Interviewer: A tryptophan in a loop marks this site on our target, Immunity protein 8 of a polymorphic toxin system from Roseibium.

The target sequence is: MTGKLYVVRWEFSYAGNGFQPIFDIREIPPADDLTMLARLTINDTGKFYGDDFGITILCGRDRYNVRQSGKQKASWKFIKCERFDPDEVEAQILALVDRCASDRFEQWMDCLRKHFNWEYEGMKPAPY

The binder is a 124-residue nanobody that starts as: QVQLVESGGGLVQAGDSLTLSCAASGRDLDDYQVGWFRQHPGKEREFVASIWWDVGATYYADSVKGRFTISRDDVKNMVYLQMNSLKPEDTAVYYCAALRSFFRPFSPENIDYWGQGTQVTVSS

Modelled complex:
Amino acid sequence: MTGKLYVVRWEFSYAGNGFQPIFDIREIPPADDLTMLARLTINDTGKFYGDDFGITILCGRDRYNVRQSGKQKASWKFIKCERFDPDEVEAQILALVDRCASDRFEQWMDCLRKHFNWEYEGMKPAPY
Amino acid sequence: QVQLVESGGGLVQAGDSLTLSCAASGRDLDDYQVGWFRQHPGKEREFVASIWWDVGATYYADSVKGRFTISRDDVKNMVYLQMNSLKPEDTAVYYCAALRSFFRPFSPENIDYWGQGTQVTVSS
């Protein structure tokens, strides 16, 4: 039986409003060009706890703000859009999360870390 | 540890241009967002501009977009804020700031390192 993943908290921010947090993607003004940070709390229980995962949404001309890396340090994760559409962005995020569903913690955690920036990426595990 | 030192502030007339500089030392900045905040008298610090060091992407508050340009020099570990078409409402103490995170917003509560600040005064 395949487990299910839940996004239990959505947080968005963008530079135009000074990175003030927005919790409903539909409150973000329509724009042809947009760069937006999404921070998601994801778990397999649906309860309000868990690790945060980030992804950057690049819409319109902002898709070209990211230089190509010749250094092989491309750790940033992106969704690229022709224009900002909140329904489509939400659907793409949920599709990525649903692709990672597994009834084993390590499996869905490893999958999420492939598609998102995990808040503890690169940190050493605590003894407990 | 990252150390940040601002320079280039001063008194200018409305419509003038001014360039702020921030020297960063102590670490490789590849994992950092670096940028500028400003603090108007009696108010909290507000975001002005940022650059994602490794990828070079730049971001601006709506109030300065089109007038201000942030840039960096990888070799010298310098961050610049070119301020054009200055207005009296741009009068503030400007702070260089650095945040080591790819997904946390570049906001005052998240900033890891602050500079000392440099005063910019724009007279009518």
């Amino acid at each position: 039986m395949t487990g299910k993943l839940y996004v239990v908290r959505w947080e968005f921010s963008y530079a135009g409003n000074g990175f003030q947090p927005i919790f409903d993607i539909r409150e973000i003004p329509p724009a042809d060009d947009l760069t937006m940070l999404a921070r998601l709390t994801i778990n397999d229980t649906g309860k309000f706890y868990g690790d945060d995962f980030g992804i950057t949404i690049l819409c319109g001309r902002d898709r070209y703000n990211v230089r190509q890396s010749g250094k092989q340090k491309a750790s940033w994760k992106f969704i690229k859009c022709e224009r900002f559409d909140p329904d489509e962005v939400e659907a793409q995020i949920l599709a990525l999360v649903d692709r990672c569903a597994s009834d084993r913690f390590e499996q869905w955690m490893d999958c999420l870390r492939k598609h998102f920036n995990w808040e503890y990426e690169g940190m050493k595990p605590a003894p407990y | 540890q990252v150390q940040l030192v601002e320079s280039g502030g001063g008194l200018v007339q409305a419509g003038d241009s001014l360039t702020l500089s921030c020297a960063a030392s102590g670490r490789d900045l590849d994992d950092y967002q670096v940028g500028w905040f400003r603090q108007h008298p009696g108010k909290e610090r507000e975001f002005v501009a940022s650059i994602w060091w490794d990828v070079g992407a730049t971001y601006y508050a709506d109030s300065v977009k089109g007038r201000f340009t942030i840039s960096r020099d990888d070799v010298k570990n310098m961050v610049y804020l070119q301020m054009n078409s200055l207005k009296p409402e741009d009068t503030a103490v400007y702070y260089c700031a650095a945040l080591r995170s790819f997904f946390r917003p570049f906001s005052p509560e998240n900033i890891d390192y602050w500079g000392q600040g440099t005063q910019v005064t724009v007279s009518s």

How should I read the results?

Designer: The structures are computed, and every verdict on binding is a prediction from a modelled interface, with nothing measured. Numbering is sequential along each chain, without an antibody scheme. Each variant is compared with the baseline, the best design so far. The starting nanobody cannot be placed reliably on the target.

Interviewer: Would W52I, in CDR2, leave it binding any differently?

Designer: No, predicted binding is essentially unchanged, so W52 stays. The isoleucine rests against that loop tryptophan, target W76, but there is no dependable starting pose to compare it with.

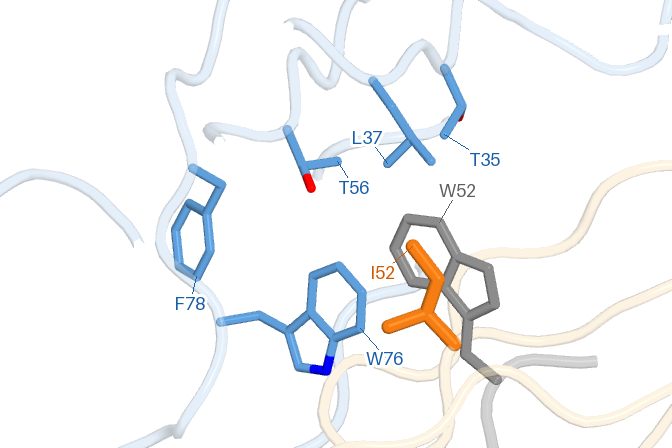
W52I near target T35, L37 and W76, with the old side chain gray, the new one orange and target residues blue. Here and below, any dashes link polar atoms that lie close in one sampled model; only those that persist from model to model count as bonds in the text.

Interviewer: Is V55I/P105N expected to enhance or reduce affinity?

Designer: It is expected to reduce it, and is dropped. It enlarges a hydrophobic CDR2 side chain and replaces a rigid CDR3 proline with a polar residue. The placement is uncertain, so contacts cannot explain the decline.

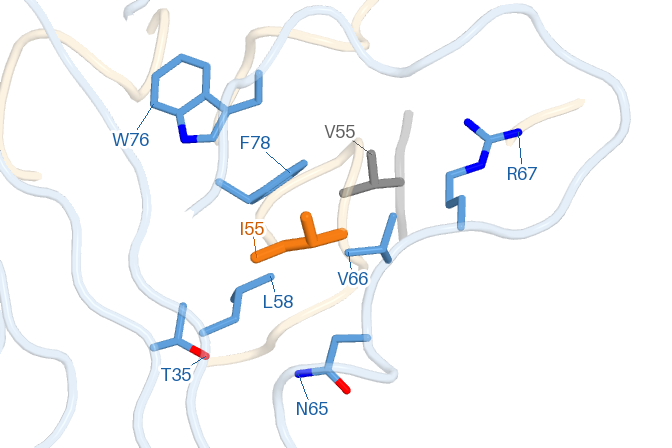
V55I near target V66, W76 and F78.

Interviewer: What would you expect W52V/V55P to do to binding, if anything?

Designer: Probably nothing, so the baseline stands. CDR2 loses a large ring and gains a backbone constraint, but the model still finds no convincing pose.

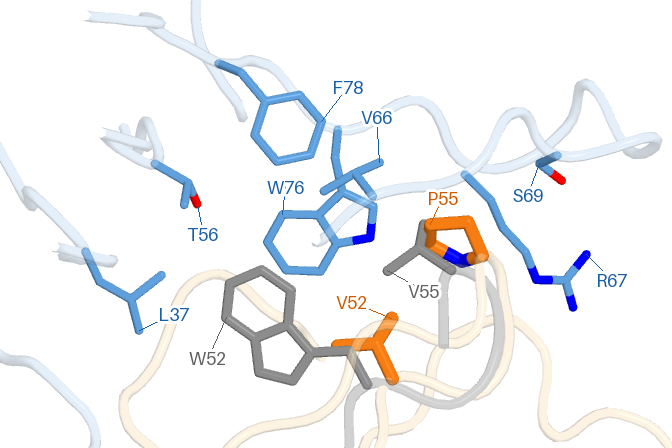
W52V/V55P near target L37, V66 and W76.

Interviewer: Your verdict on Y59F: tighter, looser or the same?

Designer: Predicted tighter, and it becomes the baseline. The nanobody now has a credible pose, with F59 in CDR2 against target T35. The mutation removes only a hydroxyl, which suggests that this spot prefers a wholly nonpolar ring.

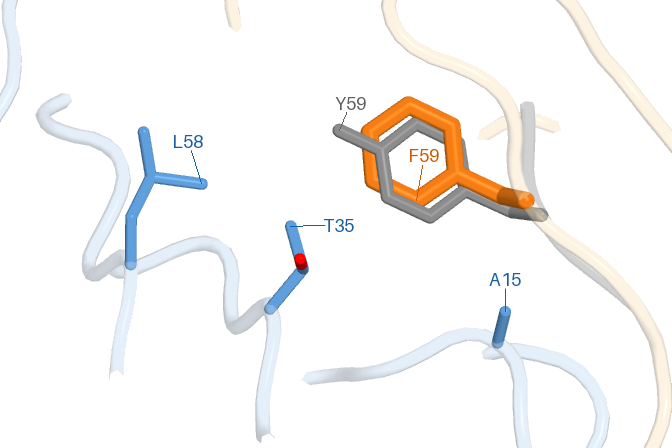
Y59F near target A15, T35 and L58.

Interviewer: Would D31N/Q33Y bind any differently from that baseline?

Designer: Yes, more weakly in the prediction. In CDR1, D31 has no lasting partner, while Q33 lies against target W76. With both mutated, the pose becomes uncertain again. Tyrosine may crowd the tryptophan, but I cannot separate that from the lost charge.

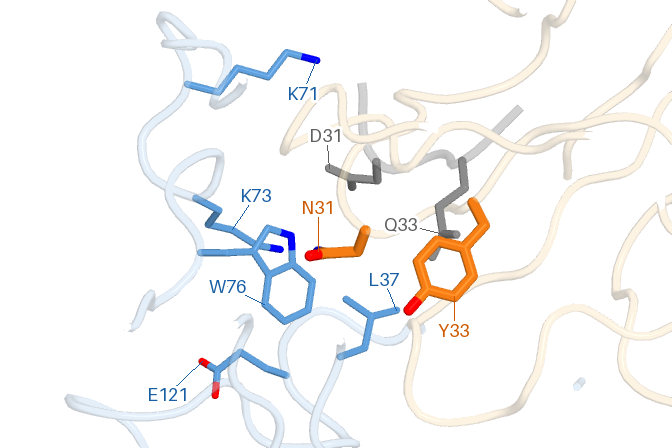
D31N/Q33Y near target K71, K73 and W76.

Interviewer: Should D54Y raise or lower affinity?

Designer: It is expected to lower it. D54, in CDR2, makes a backbone hydrogen bond to target R67 and also bonds to S69. Tyrosine instead lies along target Q72, K73 and W76, hydrogen bonding to Q72 and the K73 backbone.

The pose shifts. Binder D28 gains a salt bridge to target K73, binder D30 meets the same lysine, and binder F59 reaches target F19. Meanwhile, binder Q33 leaves target W76, and binder V55 leaves target V66. In this background the trade seems unfavorable, so D54 stays.

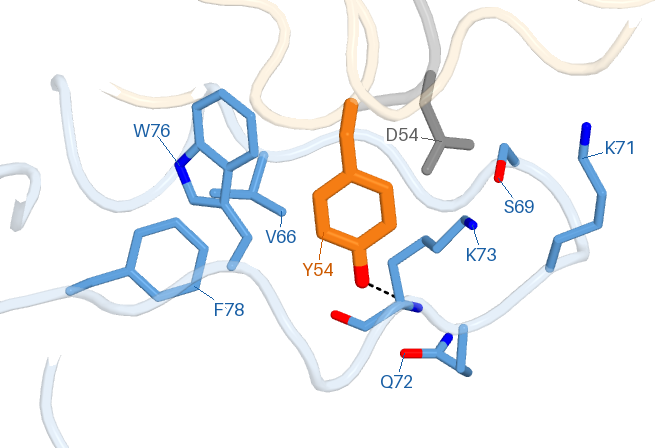
D54Y near target S69, Q72, K73 and W76.

Interviewer: What do you expect from D54L/F59T?

Designer: Probably weaker binding, by the model. The baseline's hydrogen bonds to target R67 and S69 and its packing against target T35 give way to an unresolved pose. Losing either the carboxylate or the aromatic ring could be responsible.

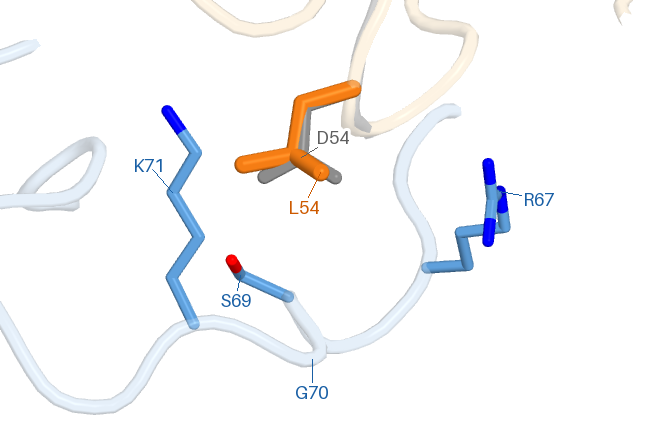
D54L, with the variant laid onto the earlier design's pose, near target R67, S69 and K71.

Interviewer: Is V55I/A57L tighter, looser or the same?

Designer: Tighter, as modelled, and both CDR2 mutations carry forward. V55 touches target V66 and W76 and pairs its backbone with that of target R67. Isoleucine lacks that bond here but extends the packing to target F78. A57 only grazes target N65 and V66, whereas leucine settles against both and target L58.

Binder F59 also gains target F19, while binder Q33 loses target W76. The larger side chains plausibly fill a hydrophobic patch better, though neither can take sole credit.

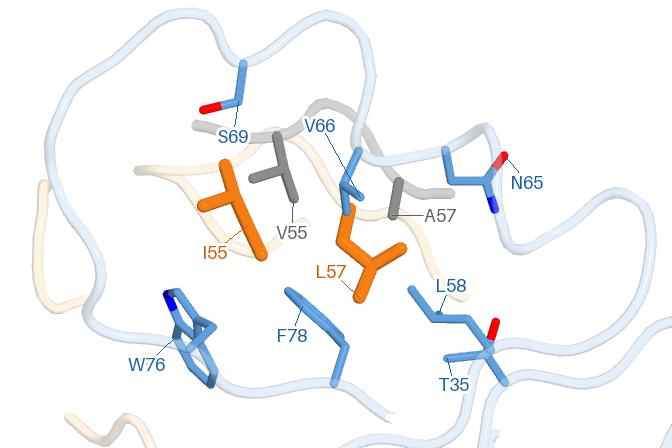
V55I/A57L near target L58, N65, V66, W76 and F78.

Interviewer: Would R27I change how the new baseline binds?

Designer: No, the prediction is about the same, and R27 stays. Neither arginine nor isoleucine at this CDR1 position engages the target consistently.

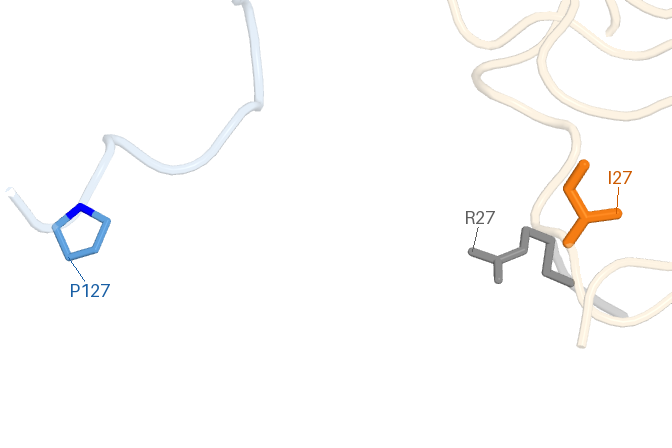
R27I with target P127.

Interviewer: Is R27Y expected to be enhancing or reducing?

Designer: Expected to be neither, so the baseline holds. Tyrosine, like arginine, finds no regular partner, which suggests that this position lies outside the working interface.

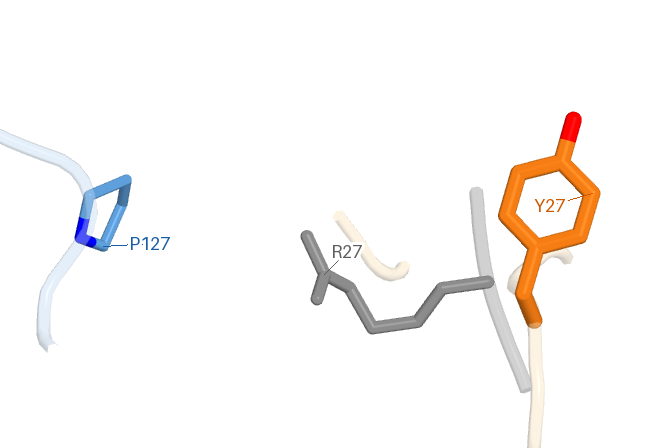
R27Y with target P127.

Interviewer: What would D54F/L57I do to binding strength?

Designer: It is predicted to weaken it greatly. In this baseline D54 only brushes target K71 and W76, while phenylalanine presses against target K73 and W76. Isoleucine at binder position 57 keeps target V66 but exchanges target L58 and N65 for F78.

Further away, binder D62 loses its backbone hydrogen bond with target G16, and binder F102 comes off target S75. The new ring, the earlier branching of isoleucine, or both may disturb how the nanobody sits.

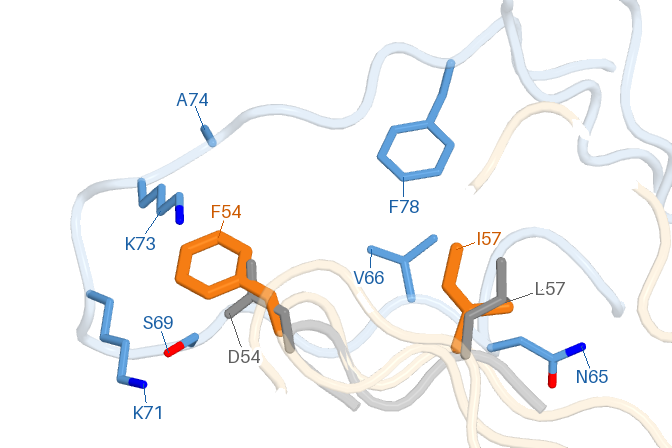
D54F/L57I near target N65, V66, K73 and F78.

Interviewer: And the verdict on D31N/D54I?

Designer: Predicted looser. Binder position 31 has no stable contact either way. I54 replaces the aspartate's faint contacts with a bond between its backbone and that of target S69. However, binder W52, D62 and F102 lose target T56, G16 and S75, respectively. Those losses may outweigh the new bond, but neither mutation is isolated.

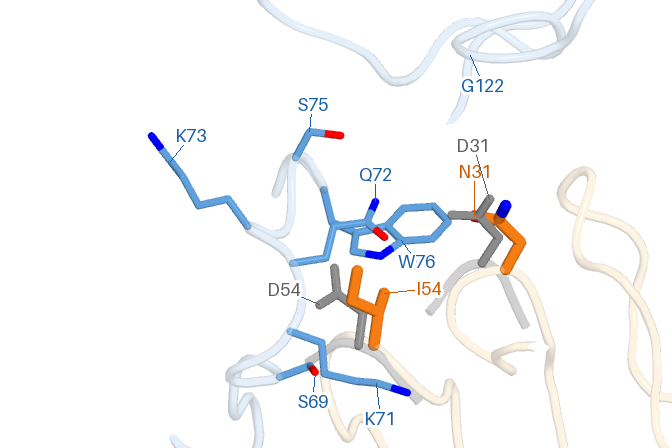
D31N/D54I near target S69, K71, S75 and W76.

Interviewer: Would R27Q/L57N bind any differently?

Designer: Yes, more weakly, according to the model. Binder position 27 remains unengaged. N57 merely skims target N65 and V66, where leucine fits against both and target L58. Since other mutations at 27 are neutral, the likelier cause is a polar amide replacing hydrophobic packing. The baseline keeps L57.

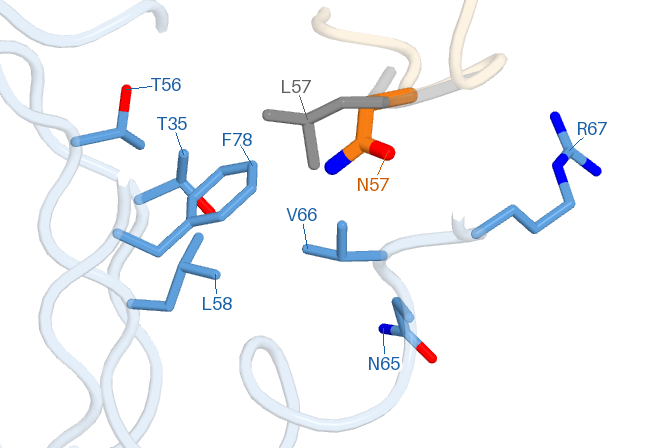
L57N near target L58, N65 and V66.

Interviewer: Do you expect S107R to enhance or reduce affinity?

Designer: I expect it to enhance it, and it joins the baseline. This CDR3 serine hardly reaches target G18 and F19. Arginine forms a salt bridge with target E11, lies against target F19 and hydrogen bonds to that residue's backbone. Its length and charged tip seem suited to an aromatic surface with an acid nearby.

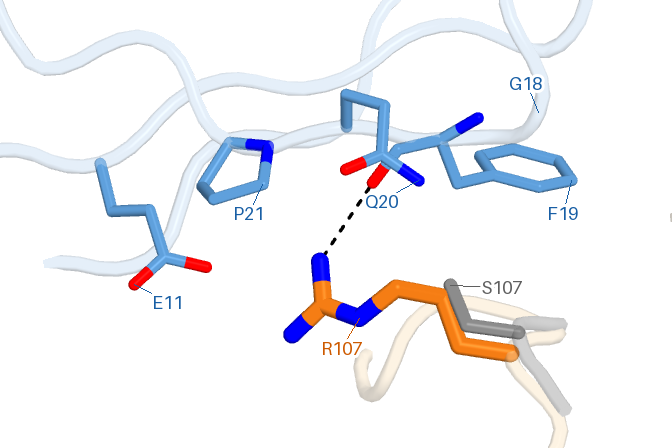
S107R near target E11, G18 and F19.

Interviewer: What would you expect of D54Y/R104Y?

Designer: Probably stronger binding, and on that prediction both carry forward. Y54 gives up the aspartate's hydrogen bond to target S69 and sits only loosely by target R67, S69 and K71. In CDR3, R104 scarcely meets target L37, whereas Y104 both packs against and hydrogen bonds to target E119. Binder F103 gains target W118, while binder W52 and F102 lose target T56 and N117, respectively.

The contacts point toward Y104, and D54Y alone is unfavorable in an earlier baseline. But that background differs, so the gain belongs to the pair.

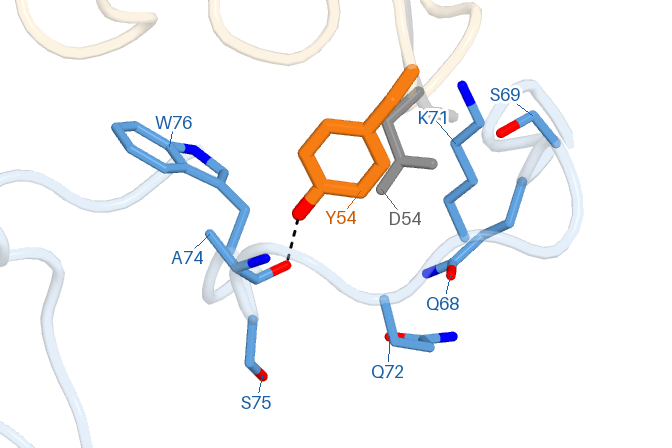
D54Y near target Q68, S69 and K71.

Interviewer: Tighter, looser or the same with D30W?

Designer: About the same in the prediction, so D30 stays. This CDR1 aspartate forms salt bridges with target K71 and K73 and rests against the latter. Tryptophan lies against target Q72 instead, while target Q68 gains packing from binder Y54 and a backbone hydrogen bond with binder I55. The new contacts may offset the lost charge pairing.

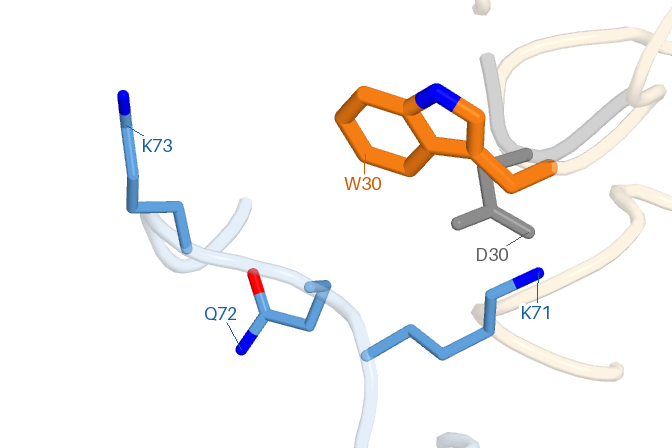
D30W near target K71, Q72 and K73.

Interviewer: Would R107G make any difference?

Designer: Yes, predicted binding is weaker, so R107 stays. In this baseline the arginine's only steady contact is packing against target F19, and glycine offers none. That loss, or a more flexible CDR3, could explain the decline.

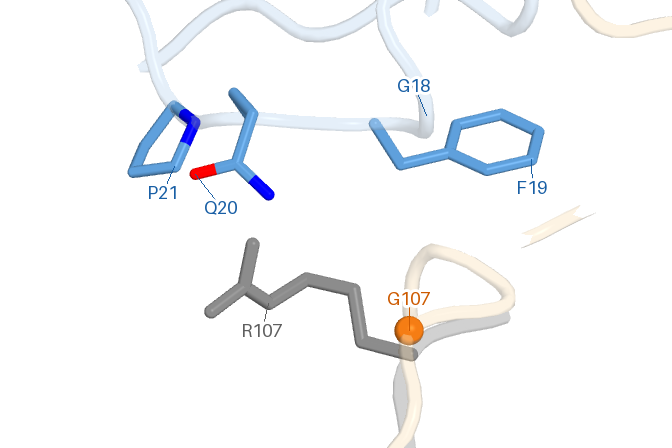
R107G near target G18, F19 and Q20.

Interviewer: Which design is best overall?

Designer: The one carrying D54Y/V55I/A57L/Y59F/R104Y/S107R. It is predicted to bind far better than the start, with a confidently modelled interface.

Its sequence is: QVQLVESGGGLVQAGDSLTLSCAASGRDLDDYQVGWFRQHPGKEREFVASIWWYIGLTFYADSVKGRFTISRDDVKNMVYLQMNSLKPEDTAVYYCAALRSFFYPFRPENIDYWGQGTQVTVSS

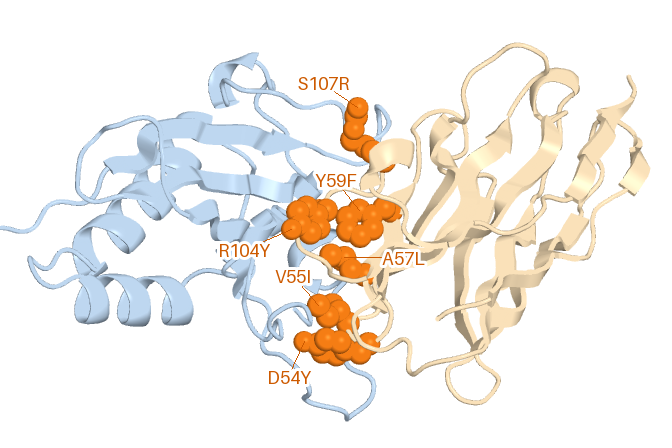
The whole final complex, with the target pale blue, the binder pale orange and side chains that differ from the start as orange spheres.

Interviewer: What does this target want from a binder?

Designer: The predictions favor hydrophobic cover around target W76 and F19. Binder W52, I55 and F102 gather at the tryptophan, with I55 also reaching target F78 and binder L57 covering target N65 and V66. Binder F47, F59, P105, F106 and R107 surround target F19. The favored choices are sizeable aliphatic side chains at binder positions 55 and 57, phenylalanine at 59 and a long arginine at 107.

Aromatics also suit CDR3, where F103 spans a patch including target F53 and W118, and binder Y104 bonds to target E119. Polar support comes from binder D62 pairing backbones with target G16, and from binder D30 meeting the target's lysines, though those salt bridges appear replaceable.

The predictions argue against glycine at binder position 107 and, less certainly because they come in pairs with other mutations, against asparagine or isoleucine at 57 and threonine at 59. Position 27 offers little. Bulky residues at 54 call for caution, since they accompany a gain only when tyrosine arrives together with Y104.